Target, DUF3024 domain-containing protein from Xanthomonadaceae: MIDSEELHATLRKALEDTSQVFTGHVQDADAYIAQGKDHLLAHVLDPPVLAVAVPNDHARSCKVTIDRLEGYALANSESYWLLYCPEDRLFWLAWGSDPLNLSLSGFSGTDALEVWLC
Starting binder, a nanobody, with both chains numbered sequentially as shown: QVQLVESGGGLVQAGGSLRLSCAASGRDYSLPYMGWFRQAPGKEREFVAAIHTIVLFTYYADSVKGRFTISRDNAKNTVYLQMNSLKPEDTAVYYCAAGTPEDFQLSGSTSGAYWGQGTQVTVSS

Backbone model:
Amino acid sequence: MIDSEELHATLRKALEDTSQVFTGHVQDADAYIAQGKDHLLAHVLDPPVLAVAVPNDHARSCKVTIDRLEGYALANSESYWLLYCPEDRLFWLAWGSDPLNLSLSGFSGTDALEVWLC
Amino acid sequence: QVQLVESGGGLVQAGGSLRLSCAASGRDYSLPYMGWFRQAPGKEREFVAAIHTIVLFTYYADSVKGRFTISRDNAKNTVYLQMNSLKPEDTAVYYCAAGTPEDFQLSGSTSGAYWGQGTQVTVSS
């Protein structure tokens, strides 16, 4: 069981490197990154909660190989969830109303902001 | 699958305003952007405006900045394009799209995007 402080530290450390965030569509990349970080940080869960997610049909068509994620929800905005999976050490974007019954969108990575912004 | 239905197009005089709506049904969580493209007769489809459906970040083509405003109603899964100070050169079929950030670059090549059927906007001089 990973404690809340370690999970929050993992997220904060990941946010130090936002280099994987795609910015080719915006004129002001710094503003886009800053707004995304502010939004994510405003939606961080304290404490994080246990999460269970499975791929939806779209994620399976995108060759997602994980059958089931068991991990932690670190942030939530409405039906969107940022998950962390300790087994693969990746952040995952998920969708749903129940953190124990989420759908994976198929997007994952080591850059938490990249995952949150998709 | 995501289905997109546009409404609100029509005929308006130069200097007038129109508001387009794009209602989305279904969900594709890997496509965080919704937005608008337009295509005038004999021209390539061009980007107009986009909104990030999670963080609500907005951006616009230079030709419409200051005149058009994109917004989203989260409760209705609907995106709006408020078009003010319309000019004859804004005449086009306006298409709603849903896609990735890469789909909303200046290029019209959006192989992964979902598209509406389009709504005609005609601005008379």
């Amino acid at each position: 069981m990973i404690d809340s402080e370690e999970l929050h530290a993992t997220l904060r450390k990941a946010l130090e490197d936002t280099s994987q965030v795609f910015t080719g569509h915006v004129q002001d990349a710094d503003a886009y990154i800053a707004q995304g970080k502010d939004h994510l940080l405003a939606h961080v869960l304290d404490p994080p909660v246990l999460a269970v997610a499975v791929p939806n049909d779209h994620a399976r068509s995108c060759k997602v190989t994980i059958d089931r994620l068991e991990g932690y929800a670190l942030a939530n905005s409405e039906s969107y969830w940022l998950l962390y999976c300790p087994e693969d050490r990746l952040f995952w974007l998920a969708w749903g109303s129940d953190p124990l019954n989420l759908s994976l969108s198929g997007f994952s990575g080591t850059d938490a902001l990249e995952v949150w912004l998709c | 699958q995501v289905q997109l239905v546009e409404s609100g197009g029509g005929l308006v005089q130069a200097g007038g305003s129109l508001r387009l709506s794009c209602a989305a049904s279904g969900r594709d969580y890997s496509l965080p952007y919704m937005g608008w493209f337009r295509q005038a007769p004999g021209k390539e489809r061009e980007f107009v405006a986009a909104i990030h459906t999670i963080v609500l970040f907005t951006y616009y083509a230079d030709s419409v900045k200051g005149r058009f405003t994109i917004s989203r109603d989260n409760a209705k899964n609907t995106v709006y394009l408020q078009m003010n100070s319309l000019k004859p050169e804004d005449t086009a079929v306006y298409y709603c799209a849903a896609g990735t950030p890469e789909d909303f670059q200046l290029s019209g090549s959006t192989s992964g995007a979902y598209w509406g059927q389009g709504t005609q906007v005609t601005v008379s001089s």

All structures and binding outcomes described here are computed by models, not measured in an experiment.

## Residue 55: leucine for valine

The starting design is the first running best. Briefly: p.Val55Leu and binding?

Result: It is predicted to impair it. Val55, in CDR2 of the binder, rests against the target's His39 and Leu117, and its backbone hydrogen-bonds to Gln35. Leu55 keeps both packing partners and adds Tyr32 and Gly36, but the backbone bond disappears. Nearby, His52 and Phe57 also give up packing, on Leu117 and Val26. The extra greasy contact probably does not make up for these losses. Val55 stays.

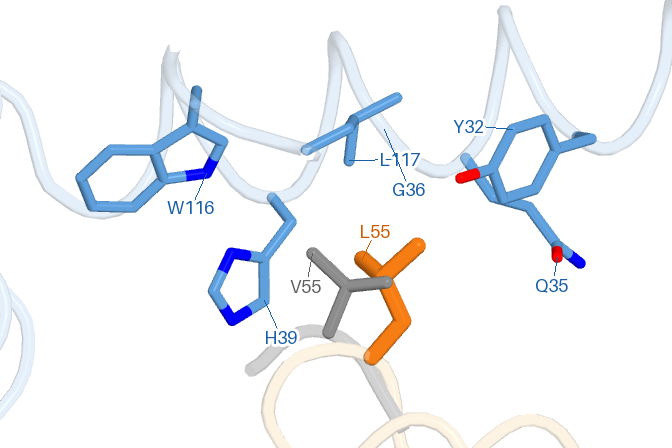
Close-up of p.Val55Leu, with the old side chain in gray, the new one in orange and target residues, including Tyr32, Gln35, His39 and Leu117, in blue. In every panel, a dashed line is a polar contact in that particular model; some don't hold up in repeat predictions, and the text doesn't count them.

## Residue 55: serine for valine

Tell me whether the p.Val55Ser variant gains or loses affinity for the target, compared with the same running best.

Result: It is predicted to lose affinity. Ser55 still touches the target's His39, but contact with Leu117 is gone, and so is the backbone hydrogen bond to Gln35. Serine is smaller and more polar than valine, so it likely offers too little to a greasy neighbor such as Leu117. The valine is kept.

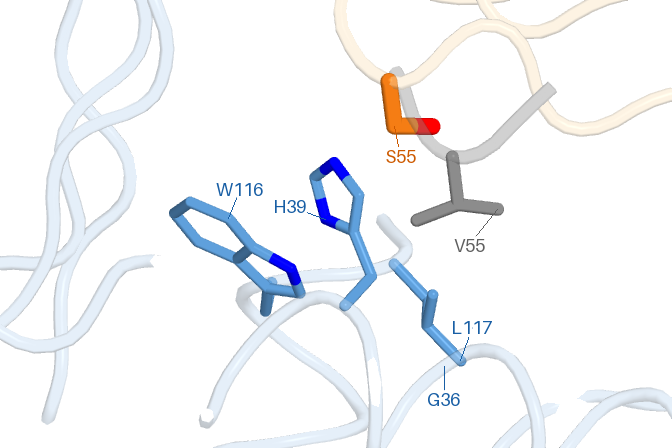
Close-up of p.Val55Ser with the target's Gly36, His39, Trp116 and Leu117.

## Residue 101: tyrosine for proline

If p.Pro101Tyr went into the binder, would the complex with the target be more or less stable?

Result: Less stable than the running best, the model suggests. Pro101 sits in CDR3, where it packs against the target's Phe22, His25 and Cys118. For Tyr101, the model cannot settle on a reliable placement, so there are no new contacts to read. One possible reason is bulk: tyrosine is much larger than proline and may not fit the same space. Proline remains.

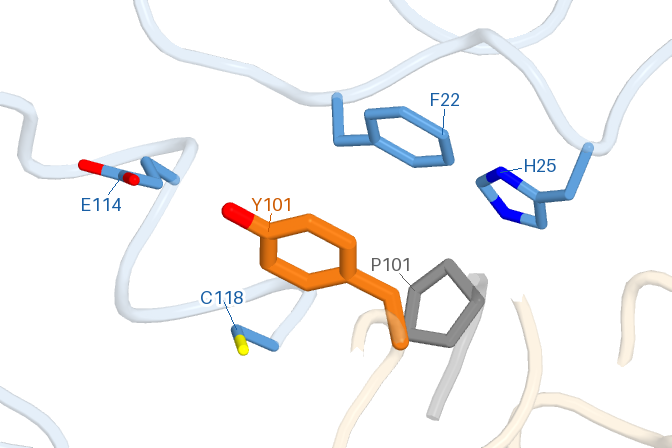
Close-up of p.Pro101Tyr with the target's Phe22, His25, Glu114 and Cys118.

## Residue 54: aspartate for isoleucine

With respect to the target, would you kindly let me know whether the p.Ile54Asp variant is predicted to be an improvement on the running best?

Result: No, a step backward is predicted. Ile54, in CDR2, packs on the target's Tyr80, and its backbone hydrogen-bonds to His39. Asp54 still packs on Tyr80 but loses the backbone bond. It also swaps a greasy side chain for a short, negatively charged one, which gains no polar partner here, a likely cost. Isoleucine stays.

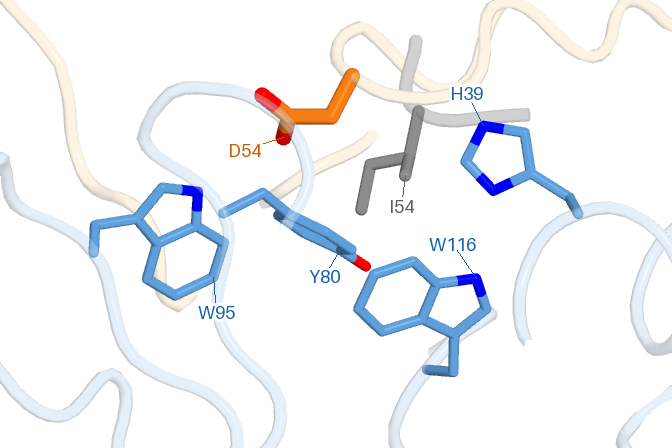
Close-up of p.Ile54Asp with the target's His39, Tyr80, Trp95 and Trp116.

## Residue 55: glutamine for valine

Briefly: p.Val55Gln and binding?

Result: It is predicted to impair it, and by a large margin. Back in CDR2, Val55 offers packing on the target's His39 and Leu117 and a backbone hydrogen bond to Gln35. With Gln55 the modelled position is too uncertain to say which of these survive. Glutamine is longer and polar, so a plausible reading is that it suits this partly greasy site poorly. Val55 is retained again.

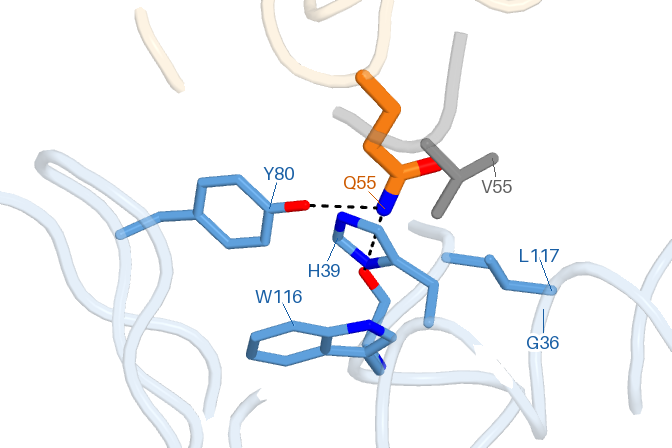
Close-up of p.Val55Gln with the target's Gly36, His39, Tyr80, Trp116 and Leu117.

## Residue 104: leucine for phenylalanine

Tell me whether the p.Phe104Leu variant gains or loses affinity for the target.

Result: It is predicted to lose affinity against the running best. That is a puzzle, because Phe104, in CDR3, makes only marginal contact with the target's His25, and Leu104 does the same. Other binder residues even gain contacts: Asp28 with Trp95, Tyr59 with Val26, and Gln105 with the backbone of Gly24. The contacts do not explain the loss. Phenylalanine stays.

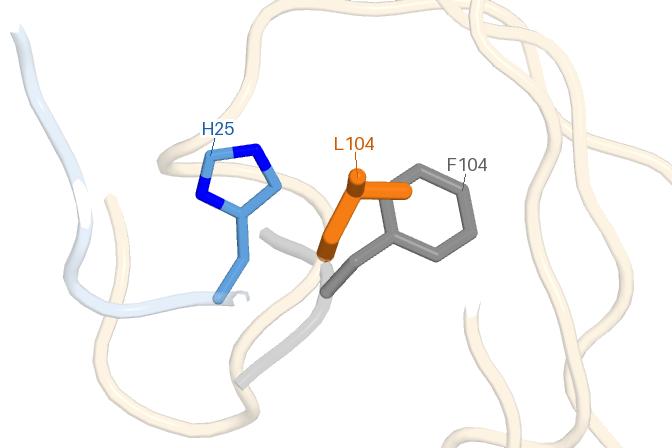
Close-up of p.Phe104Leu with the target's His25.

## Residue 101: tryptophan for proline

If p.Pro101Trp went into the binder, would the complex with the target be more or less stable?

Result: Less stable than the running best, by prediction. As with tyrosine, the model finds no dependable position for the new side chain, so the fate of proline's contacts with the target's Phe22, His25 and Cys118 is unclear. Tryptophan is larger still, and size again looks like the likeliest difficulty. Pro101 is kept.

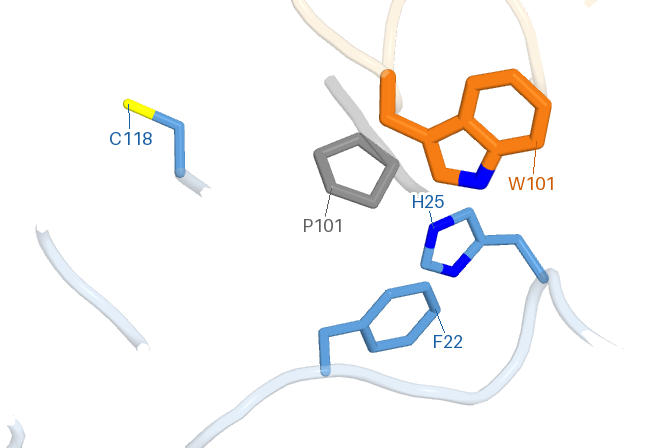
Close-up of p.Pro101Trp with the target's Phe22, His25 and Cys118.

## Residue 32: arginine for proline

With respect to the target, would you kindly let me know whether the p.Pro32Arg variant is predicted to be an improvement on the running best?

Result: No, the prediction is a step backward. Pro32, in CDR1, packs on the target's Cys118. Arg32 keeps that contact and adds Leu93, while the binder's Asn74 newly reaches Glu78. Against this, the binder's Lys65 loses its hydrogen bond to Gln27. Arginine's charge finds no polar partner on the target, which may be part of the problem. Proline stays.

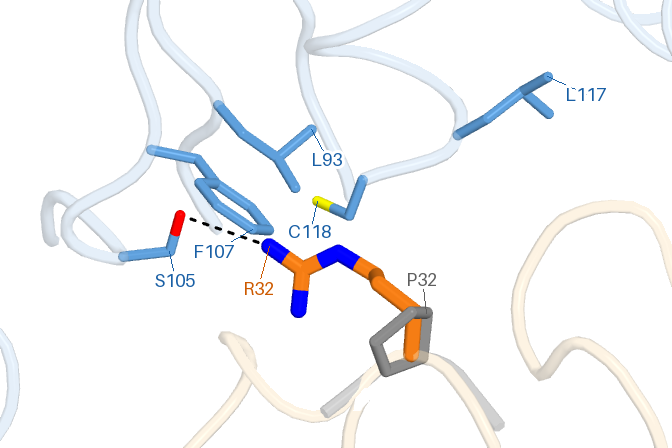
Close-up of p.Pro32Arg with the target's Leu93, Ser105, Phe107, Leu117 and Cys118.

## Residue 55: isoleucine for valine

Briefly: p.Val55Ile and binding?

Result: It is predicted to improve it. Ile55 keeps the packing on the target's His39 and Leu117 and the backbone hydrogen bond to Gln35, then adds packing on Tyr32 and Gln35. Elsewhere in the binder, Ser30 gains Phe107 and Tyr59 gains Val26. Isoleucine is a slightly larger greasy residue, and the likely benefit is more contact without giving up the backbone bond. This mutation is carried forward into the new running best.

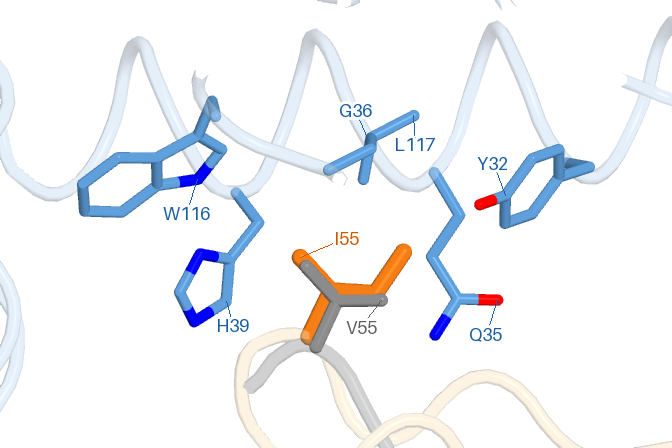
Close-up of p.Val55Ile with the target's Tyr32, Gln35, Gly36, His39, Trp116 and Leu117.

## Residue 106: arginine for leucine

Tell me whether the p.Leu106Arg variant gains or loses affinity for the target, now that the running best carries Ile55.

Result: Neither; predicted affinity is about unchanged. Leu106, in CDR3, has only a glancing contact with the target's Gln27, and Arg106 has no more than that. A greasy side chain becomes a long, charged one, yet little changes, probably because neither engages the target much. The running best keeps leucine.

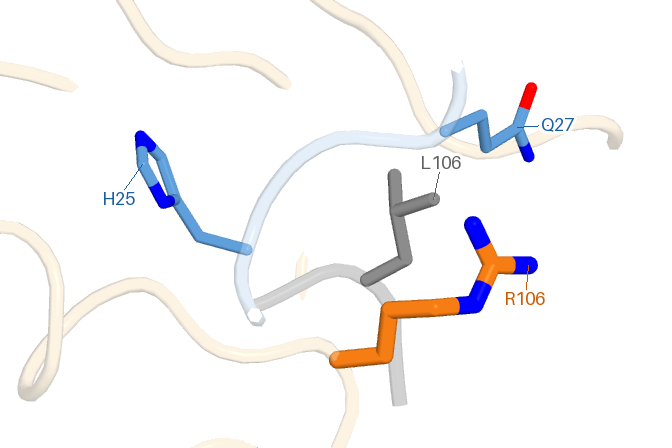
Close-up of p.Leu106Arg with the target's His25 and Gln27.

## Residue 33: phenylalanine for tyrosine

If p.Tyr33Phe went into the binder, would the complex with the target be more or less stable?

Result: Less stable than the running best, the model predicts. Tyr33, in CDR1, hydrogen-bonds to the target's His25 and Tyr32 and packs on His25. Phe33 packs on both residues but has no hydroxyl, so both hydrogen bonds vanish, the likely reason for the drop. The binder's Ser30 also leaves Phe107. Tyrosine stays.

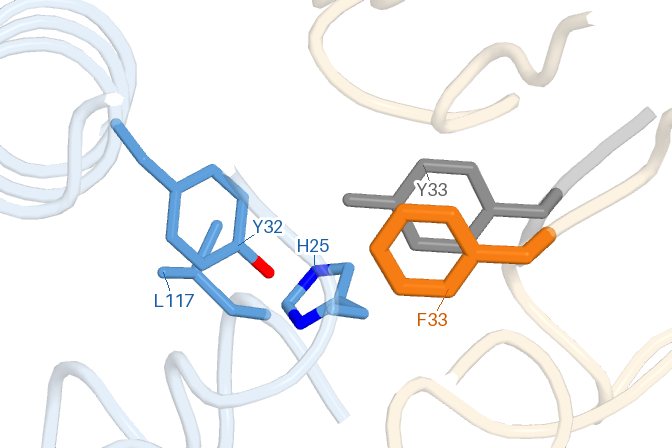
Close-up of p.Tyr33Phe with the target's His25, Tyr32 and Leu117.

## Residue 57: tryptophan for phenylalanine

With respect to the target, would you kindly let me know whether the p.Phe57Trp variant is predicted to be an improvement on the running best?

Result: No, a step backward is expected. Phe57, in CDR2, packs on the target's Val26, Ala31, Tyr32 and Gln35. Trp57 touches the same four, so its own list of contacts does not account for the result. The one recorded loss is the binder's Ser30 leaving Phe107. Tryptophan's extra bulk may fit less well, but that is a guess. Phenylalanine is retained.

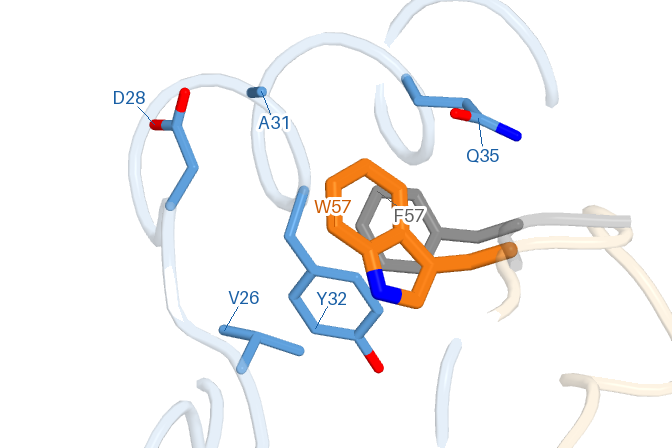
Close-up of p.Phe57Trp with the target's Val26, Asp28, Ala31, Tyr32 and Gln35.

## Residue 101: leucine for proline

Briefly: p.Pro101Leu and binding?

Result: It is predicted to impair it. In the current running best, Pro101 packs on the target's Phe22 and His25; Leu101 keeps only His25. The whole binder also shifts in the model. Tyr33 trades its contacts with His25 for a hydrogen bond to the backbone of Leu117, His52 gains one to Tyr80, and Ser30 moves from Phe107 to Trp95. Leucine is greasy too, so greasiness alone seems not to be enough here. Proline stays.

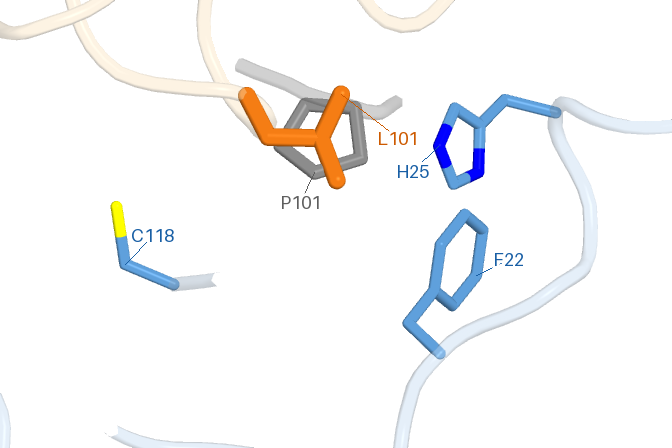
Close-up of p.Pro101Leu with the target's Phe22, His25 and Cys118.

## Residue 33: glutamate for tyrosine

Tell me whether the p.Tyr33Glu variant gains or loses affinity for the target.

Result: It is predicted to gain affinity over the running best. Glu33 keeps both the hydrogen bond to the target's His25 and the packing on it, though the bond to Tyr32 goes. Pro101 gains Cys118, while Lys65 loses its bond to Gln27 and Gln105 its packing on His25. An acidic group can pair well with histidine, which may outweigh the losses. Glu33 joins Ile55 in the new running best.

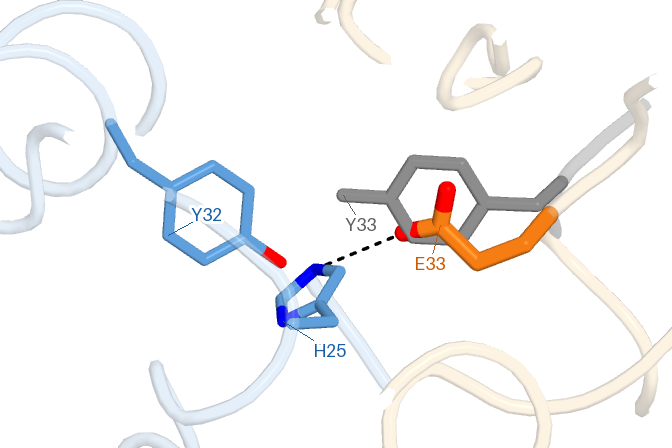
Close-up of p.Tyr33Glu with the target's His25 and Tyr32.

## Residue 104: histidine for phenylalanine

If p.Phe104His went into the binder, would the complex with the target be more or less stable?

Result: Less stable than the running best, according to the model. Phe104 only grazes the target's His25, and His104 has no lasting contact at all. The binder's Pro101 also loses Cys118. These are small changes, and they do not clearly explain the outcome. Phe104 may matter more for supporting its own loop than for touching the target, but the contacts cannot show that. Phenylalanine stays.

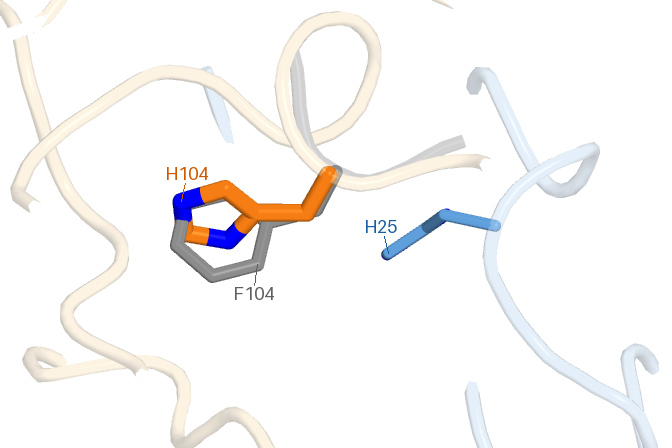
Close-up of p.Phe104His with the target's His25.

## Residue 54: arginine for isoleucine

With respect to the target, would you kindly let me know whether the p.Ile54Arg variant is predicted to be an improvement on the running best?

Result: Yes, an improvement is predicted. Ile54 packs on the target's Tyr80 and Trp116, with a backbone hydrogen bond to His39. Arg54 keeps that bond and Tyr80, and its side chain hydrogen-bonds to the backbone of Trp116, Leu117 and Cys118. Arginine is long and rich in hydrogen-bonding groups, which probably outweighs two losses: Ile55 from Gly36 and Pro101 from Cys118. Arg54 is carried forward.

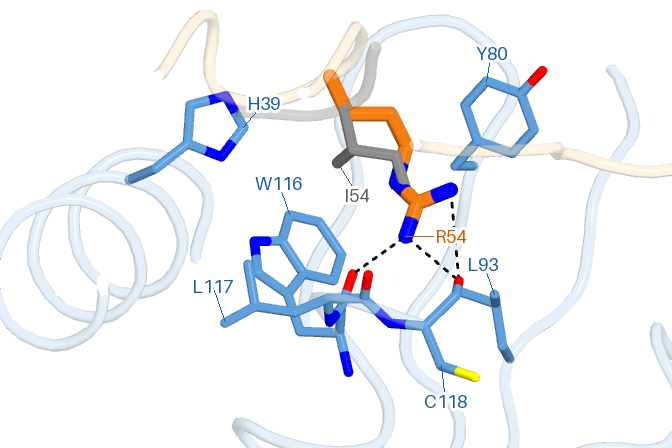
Close-up of p.Ile54Arg with the target's His39, Tyr80, Leu93, Trp116, Leu117 and Cys118.

## Residue 105: methionine for glutamine

Briefly: p.Gln105Met and binding?

Result: No real effect is predicted. Gln105, in CDR3, packs on the target's Phe22, and so does Met105. The two side chains are similar in length, and the contact seems to need little more than that. The running best keeps glutamine.

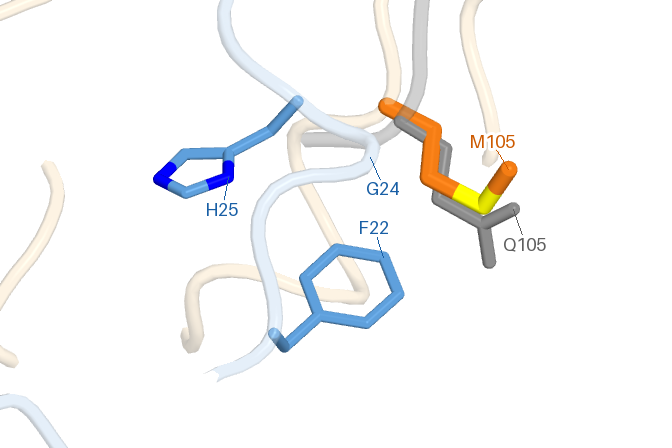
Close-up of p.Gln105Met with the target's Phe22, Gly24 and His25.

## Residue 57: threonine for phenylalanine

Tell me whether the p.Phe57Thr variant gains or loses affinity for the target.

Result: It is predicted to lose affinity, and heavily. Phe57 packs on the target's Val26, Ala31, Tyr32 and Gln35; Thr57 has just a hydrogen bond to Gln35. Ile55 loses its backbone bond to Gln35 and its packing there, and Tyr60 loses its backbone bond to Gln27. Removing a large aromatic side chain probably leaves this site poorly filled. Phenylalanine stays.

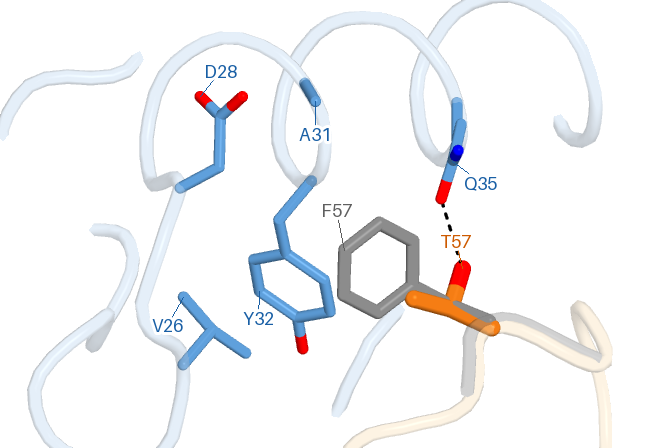
Close-up of p.Phe57Thr with the target's Val26, Asp28, Ala31, Tyr32 and Gln35.

## The design that results

The overall best carries p.Tyr33Glu + p.Ile54Arg + p.Val55Ile, and is predicted to bind far better than the starting design.

Final binder: QVQLVESGGGLVQAGGSLRLSCAASGRDYSLPEMGWFRQAPGKEREFVAAIHTRILFTYYADSVKGRFTISRDNAKNTVYLQMNSLKPEDTAVYYCAAGTPEDFQLSGSTSGAYWGQGTQVTVSS

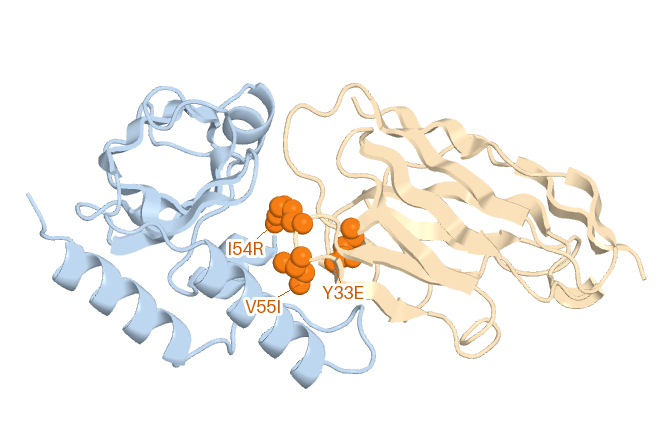
The whole final complex, with the target in pale blue, the binder in pale orange and the side chains that differ from the start as orange spheres.

## What this target wants from a binder

The predictions favor a CDR2 that does most of the work. Position 55 wants a greasy side chain that keeps the backbone bond to the target's Gln35: isoleucine does better than valine, while leucine, serine and glutamine all do worse. Position 57 wants phenylalanine; threonine is much too little, and tryptophan is no help. Position 54 favors a long, positively charged arginine that can reach the backbone of Trp116, Leu117 and Cys118, and disfavors a short acidic aspartate.

In CDR1, position 33 needs a polar group for the target's His25. Glutamate serves better than tyrosine, and phenylalanine, which cannot make the bond, does worse. Position 32 favors proline over arginine, the only alternative tried.

In CDR3, position 101 is best left as proline, since tyrosine, tryptophan and leucine all lose ground. Position 104 favors phenylalanine for reasons the contacts leave open. Positions 105 and 106 tolerate the single change tried at each, so they look like freer places to adjust other properties.

What to avoid, then, is bulk at 101, lost aromatic packing at 57 and polar side chains at 55. A longer list of contacts is no guarantee either: leucine at 55 and arginine at 32 both touch more of the target than the residues they replace, and both are predicted to bind less well.